An antibody Fv against a Bacillus fibronectin type III domain

The starting design is an antibody Fv that lies across the strands and loops of a fibronectin type III domain-containing protein from Bacillus, with both chains touching the target.

Target sequence: MKSKAVEFVTPPKAPENFQYQDLKNKSVKLTWDTVSGAQKYRVYRFSVKIAEVSNPSWSTTYLTPGTAYNFFVTAVGEGGESKQSNWIYFTAPKE

Starting design: VH: QVQLQQSDAELVKPGASVKISCKASGYTYTHYAIHWVKQKPEQGLEWIGYISLEFGDTKYNEKFKGKATLTADKSSSTAYMQLNSLTSEDSAVYFCKMDEYLYWGQGTTLTVSS VL: DIVMTQSQKFMSTSLGNRVSVTCKASQNIHKFLAWFQQKPGQSPKTLIYSASNRHSGVPDRFTGSGSGTDFTLTINNVQSEDLAEYFCQQILSAPYTFGGGTKLEIK

Predicted complex (target, then binder):
Amino acid sequence: MKSKAVEFVTPPKAPENFQYQDLKNKSVKLTWDTVSGAQKYRVYRFSVKIAEVSNPSWSTTYLTPGTAYNFFVTAVGEGGESKQSNWIYFTAPKE
Amino acid sequence: QVQLQQSDAELVKPGASVKISCKASGYTYTHYAIHWVKQKPEQGLEWIGYISLEFGDTKYNEKFKGKATLTADKSSSTAYMQLNSLTSEDSAVYFCKMDEYLYWGQGTTLTVSS
Amino acid sequence: DIVMTQSQKFMSTSLGNRVSVTCKASQNIHKFLAWFQQKPGQSPKTLIYSASNRHSGVPDRFTGSGSGTDFTLTINNVQSEDLAEYFCQQILSAPYTFGGGTKLEIK
């Protein structure tokens, strides 16, 4: 007797509405929509994971003025890591 | 100000292993990785991989998987790169650098004598 | 992998001249490119980040331009201390590849 094990290893959906706000020369707030099934989110800067957070937001006061940044986020749940969100791009003001 | 201080030059025999250190100071913590770069004379620069000091996460250039192992000690703000099964092709200057702050260590010269 | 190409391996110029070092990416990297200067026997020094921003302490005769796939480092009024190798690096995604370098000679 042969059983087909069907394991629902389905990652969460990619985060949507990933955006930045309150951008200043050294600080920014990033936000995105809550993802069903997510246990945490991963924040990537220059494609390097720099944070894991439980809420759909992340903030920093450690931007380098004048620098162009890129970010994306992923959701992590029982089925693993989602695809990337939209990418966001911004340049921190010099002052 | 950020400083990256690397360990001293190494002279080793083929087949040995070596561990190069990179100590970061003058930083405010948590948001960066330490990257490692290889430079051979006349062959340019190759990115080896990075390690997150906060998370211990690593990523490797496929060319260096199995050759390099990256570790970190968060309490001392020190990253390490171990190079295994050394051959003359591993003779190079190895740099660490900090991603967001664009700072380079002074380099560690590795000579593998045959 | 994103391939970074510096087609000029060597360049020669005279004091006071203007030179341009080029770097081409095999795919769109937006503005996520840095330029480094390396003098003989020294570690690299960051000149330009985010394609066009001068790093602290870099003379304003160094300028970076471009976005997408075509990037240029321009050195105006070349000085004797500019004798070095210049290379680019994309910082968009791993592996964070470098250009092959351009050695500048000053006659």

Numbering is sequential along each chain. Heavy-chain F55 rests along target K49 to E52, while heavy-chain acids pair with target R45 and K49. Light-chain F32 sits among target F46, A68, Y69, N70 and Y89, and the two chains meet over target F46 to V48. Every structure and binding outcome here is a prediction from a modeled interface, not a measurement. Each mutant is made from, and compared with, the best design so far, called the working design.

The first mutant is heavy-chain F55->Y / light-chain I91->F. The original phenylalanine covers target K49 to E52, and the isoleucine leans on target F46. Predicted affinity decreases, so the starting design stays. The tyrosine keeps only target I50 and A51, the new light-chain ring grazes target F46 and N70, and light-chain S50 loses its packing against target A68. Either larger side chain may fit poorly.

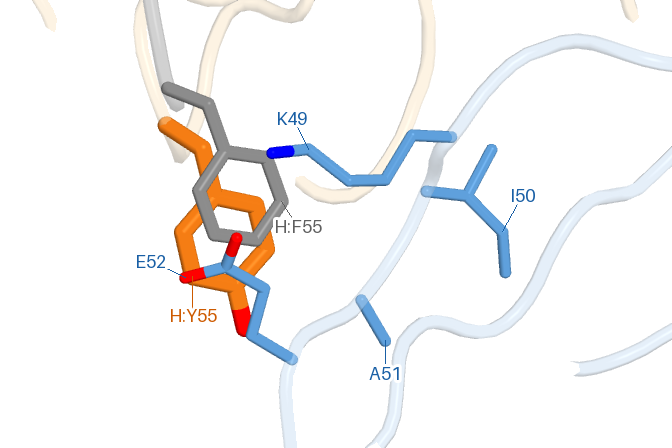
Heavy-chain F55->Y beside target K49 to E52, with the old side chain gray, the new one orange and target residues blue. These views use one predicted model apiece and draw its polar contacts as dashes; the text goes by what most predictions agree on, which may be fewer bonds.

Next comes heavy-chain H31->Y / light-chain N53->Y. The histidine's backbone hydrogen-bonds to target R45, and the asparagine bonds to the backbone of target G66. The result is a predicted loss, and neither edit is kept. Heavy-chain Y31 retains the backbone bond, adds one to target T60 and contacts target I50, W58 and Y62. However, light-chain Y53 trades its bond for contact with target T91, and heavy-chain D99 loses its salt bridge to target R45. The lost polar pairings may outweigh the added surface.

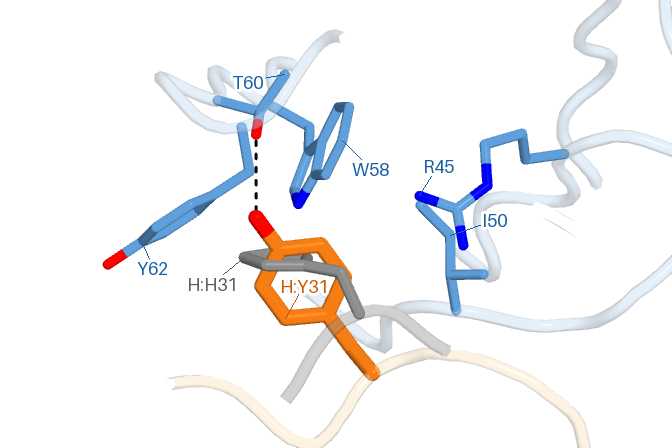
Heavy-chain H31->Y with target R45, I50, W58, T60 and Y62.

Light-chain F32->Y / S50->E alters the ring lying among target F46, N70 and Y89, and the serine bonded to the backbone of target A68. Computed binding goes down sharply, and the pair is dropped. The mutant cannot be placed reliably, so its contacts are unknown. A hydroxyl or a charge could be costly to bury in this close-fitting patch.

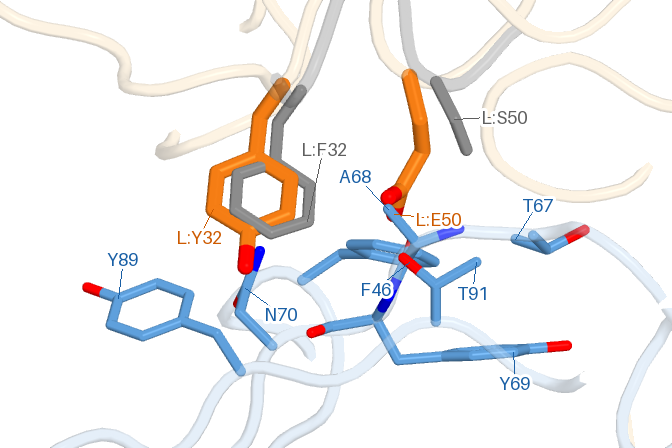
Light-chain F32->Y / S50->E laid onto the earlier design's pose, near target F46, A68, N70 and Y89.

In heavy-chain Y50->G / E54->K, the tyrosine starts against target V48, while the glutamate has no lasting contact. This mutant is predicted to bind worse and is set aside. Glycine hardly reaches target V48, and lysine finds no partner. Contacts appear elsewhere with target S47, K49 and N70, but light-chain L92 leaves target W87. Removing the ring that covers the valine is a plausible cost.

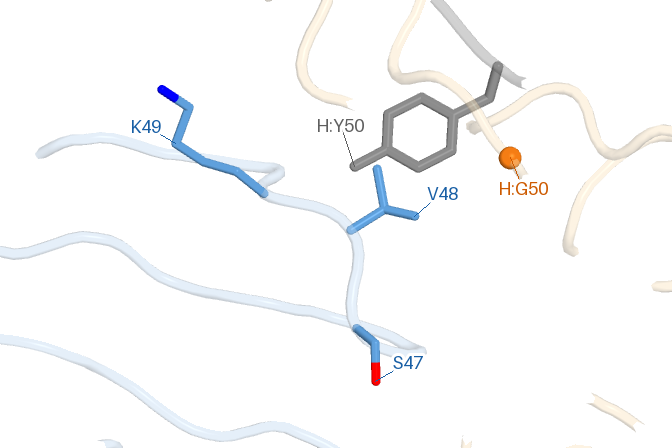
Heavy-chain Y50->G with target S47, V48 and K49.

Heavy-chain E100->L / light-chain H30->E replaces a glutamate salt-bridged to target R45 and a histidine resting on target Y89. The predicted effect is strongly negative, leaving the working design unchanged. No dependable pose emerges, so contacts cannot explain the result or divide it between the edits.

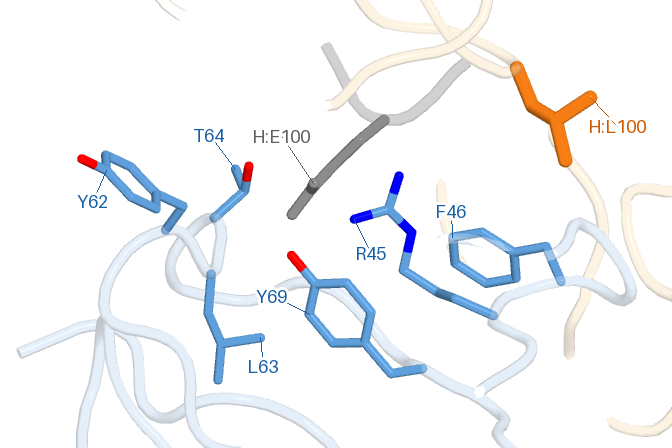
Heavy-chain E100->L laid onto the earlier design's pose, near target R45, F46, Y62 and Y69.

Heavy-chain Y101->W / light-chain Y96->F changes two tyrosines. The first has no stable contact, while the second bonds to the backbone of target F46 and touches target V48. Predicted affinity increases, and this becomes the working design. The tryptophan has no consistent partner in this model, and the phenylalanine only brushes target F46 and S47. These contacts do not explain the gain, although a buried hydroxyl can cost more in lost hydration than its bond repays.

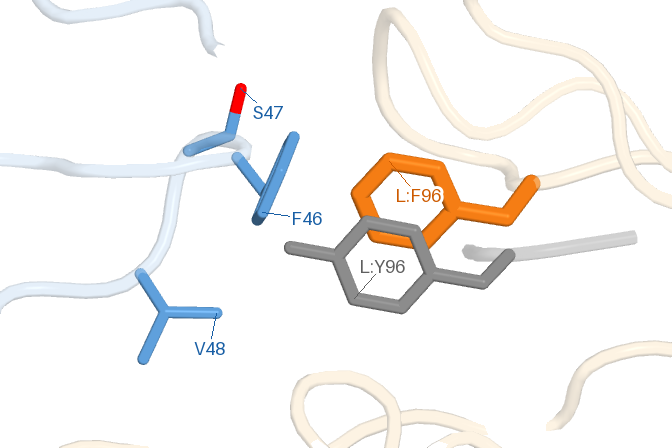
Light-chain Y96->F with target F46, S47 and V48.

With heavy-chain Y50->E / light-chain Y49->R, charges replace rings lying against target V48 and T67, respectively. A large predicted loss follows, and both edits are discarded. The glutamate hydrogen-bonds to target S47 and the arginine to target G66 and T67, but the pose shifts. Heavy-chain D57 loses its salt bridge to target K49, and light-chain F32 comes off target F46. The new bonds apparently cannot make up for the disturbed fit.

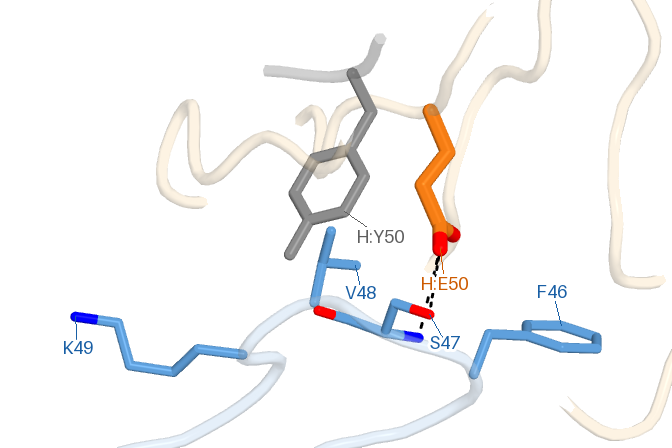
Heavy-chain Y50->E with target F46 to K49.

Light-chain H30->R / N53->T revisits the histidine on target Y89 and the asparagine bonded to target G66. Computed binding goes up, and both edits carry forward. Arginine still lies against target Y89, while threonine keeps the backbone bond and also nestles against target G66. Light-chain L92 loses its backbone bond to target S47. A snugger threonine, or a favorable cation beside the aromatic ring, could account for the gain.

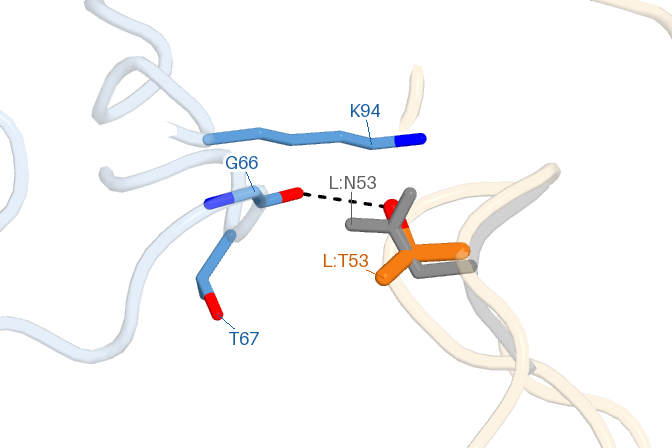
Light-chain N53->T with target G66, T67 and K94.

Light-chain R30->Y / S93->A exchanges that arginine on target Y89, along with a serine lacking a regular partner. The mutant is predicted to bind much worse and is not kept. Neither new residue holds a contact, and heavy-chain W101 loses one that it now makes with target F46 in the working design. Leaving target Y89 probably contributes.

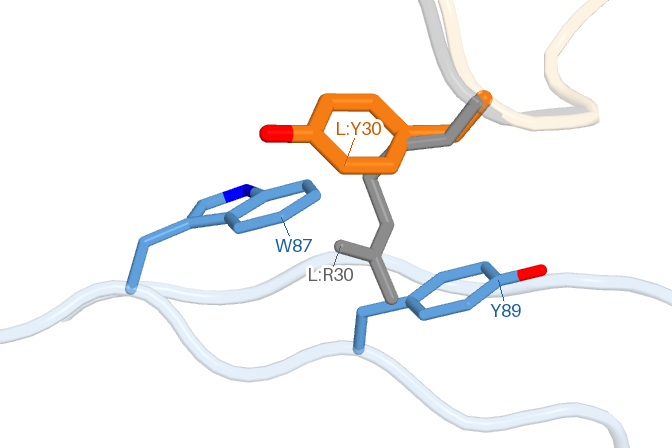
Light-chain R30->Y with target W87 and Y89.

Heavy-chain D57->Q / E100->S removes two acids, the first paired with target K49 and the second by now only skimming target R45. Predicted affinity is about unchanged, so the working design stays. Glutamine lies against target K49 and bonds to its backbone, serine makes no firm contact, and heavy-chain W101 loses a contact with target T67. Either these charges matter little or the glutamine compensates.

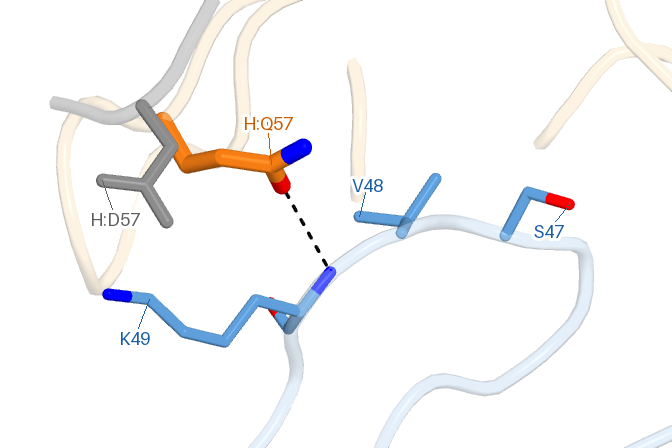
Heavy-chain D57->Q with target S47, V48 and K49.

In heavy-chain L102->G / light-chain A94->P, neither original residue steadily touches the target. The predicted effect is positive, and both edits join the working design. Proline settles against target S47, glycine has no partner, and heavy-chain W101 withdraws from target F46 and T67. Proline may help by adding contact and stiffening its loop, though the glycine's share cannot be separated.

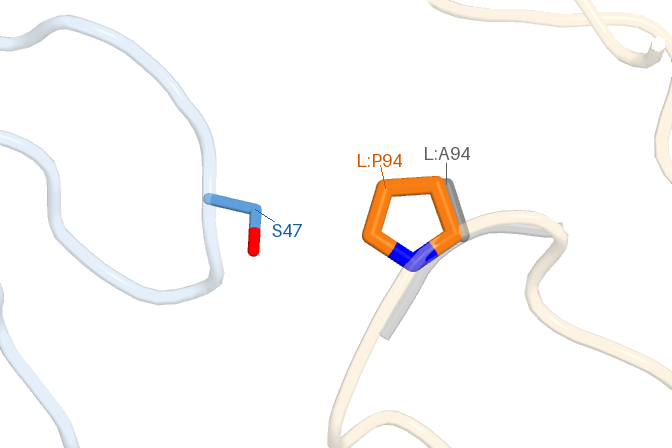
Light-chain A94->P with target S47.

Heavy-chain F55->H / light-chain F96->G replaces the ring along target K49 to E52 and the one lightly touching target F46 and S47. Predicted affinity decreases steeply, and the edits are dropped. Histidine scarcely meets target I50 and A51, and glycine contacts nothing reliably, although heavy-chain W101 regains target F46. Lost hydrophobic surface at either site is a likely cause.

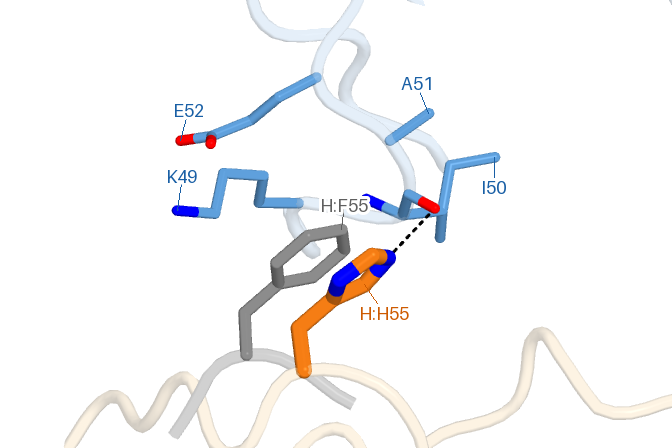
Heavy-chain F55->H with target K49 to E52.

Light-chain R30->L / F96->Y changes the arginine on target Y89 and restores the starting tyrosine where phenylalanine grazes target F46 and S47. Computed binding goes far down, so the working design stands. Tyrosine recovers its bond to the backbone of target F46, and heavy-chain W101 also meets that residue, but leucine does not hold target Y89. Both the missing contact and the returning hydroxyl could contribute.

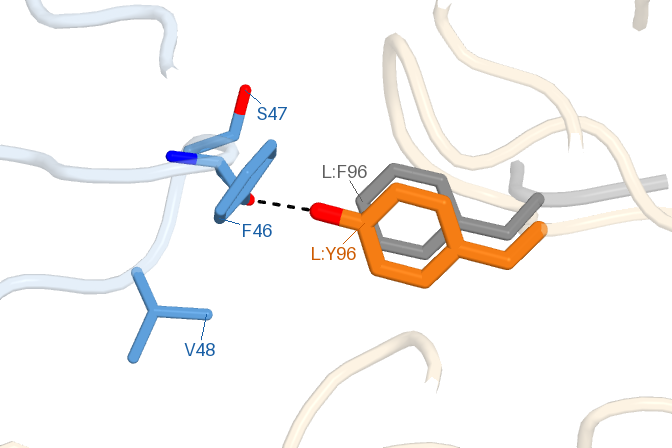
Light-chain F96->Y with target F46, S47 and V48.

Heavy-chain S52->G / light-chain S93->L replaces serines with glancing contacts, the first to target K49 and the second to target S47 and W87. The predicted effect is roughly neutral, and neither edit is adopted. Leucine rests on target W87, while glycine has no contact. Heavy-chain H31 gains a backbone bond to target R45, and heavy-chain D57 swaps its salt bridge for a bond to the backbone of target K49. These changes may cancel.

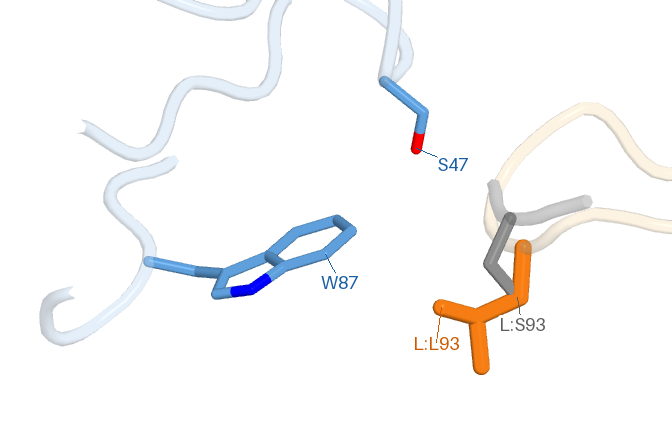
Light-chain S93->L with target S47 and W87.

Heavy-chain F55->D / light-chain S50->Y edits the ring spanning target K49 to E52 and the serine bonded to target A68. The predicted loss is large, and the pair is rejected. Aspartate only brushes target K49, and tyrosine skims target F46, N70, W87 and Y89. The pose moves, adding heavy-chain contacts but pulling light-chain R30 off target Y89 and light-chain F32 off target A68. Lost packing at one site and crowding at the other are plausible reasons.

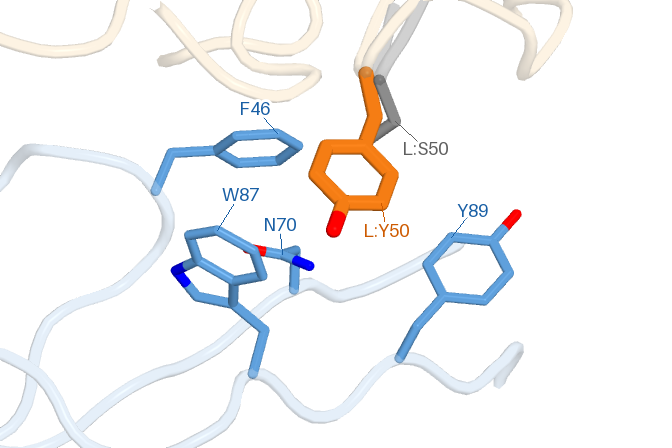
Light-chain S50->Y, with the old binder laid onto the new pose, near target F46, N70, W87 and Y89.

The best design overall carries heavy-chain Y101->W / L102->G and light-chain H30->R / N53->T / A94->P / Y96->F. It is predicted to bind far better than the start, and its interface is modeled with confidence.

Final design: VH: QVQLQQSDAELVKPGASVKISCKASGYTYTHYAIHWVKQKPEQGLEWIGYISLEFGDTKYNEKFKGKATLTADKSSSTAYMQLNSLTSEDSAVYFCKMDEWGYWGQGTTLTVSS VL: DIVMTQSQKFMSTSLGNRVSVTCKASQNIRKFLAWFQQKPGQSPKTLIYSASTRHSGVPDRFTGSGSGTDFTLTINNVQSEDLAEYFCQQILSPPFTFGGGTKLEIK

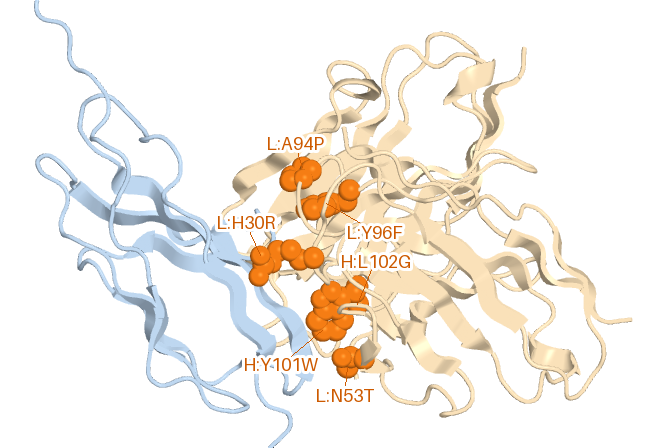
The whole final complex, with the target pale blue, the binder pale orange and side chains that differ from the start as orange spheres.

Because the edits come in pairs, preferences at single positions remain inferences. The predictions favor an interface carried by aromatic rings: heavy-chain F55 along target K49 to E52, heavy-chain Y50 on target V48, and light-chain F32 in the patch around target F46 and Y89. Around these, they favor small hydroxyl residues at light-chain 50 and 53 to bond with the backbone of target A68 and G66, and arginine at light-chain 30 against target Y89. Near target S47, they favor proline at light-chain 94 and phenylalanine at light-chain 96.

The acids at heavy-chain 57 and 100 appear replaceable by neutral polar residues. The predictions disfavor more polar replacements for heavy-chain F55, removal of the heavy-chain Y50 ring, bulky side chains at light-chain 50 or 53, and residues at light-chain 30 that give up contact with target Y89.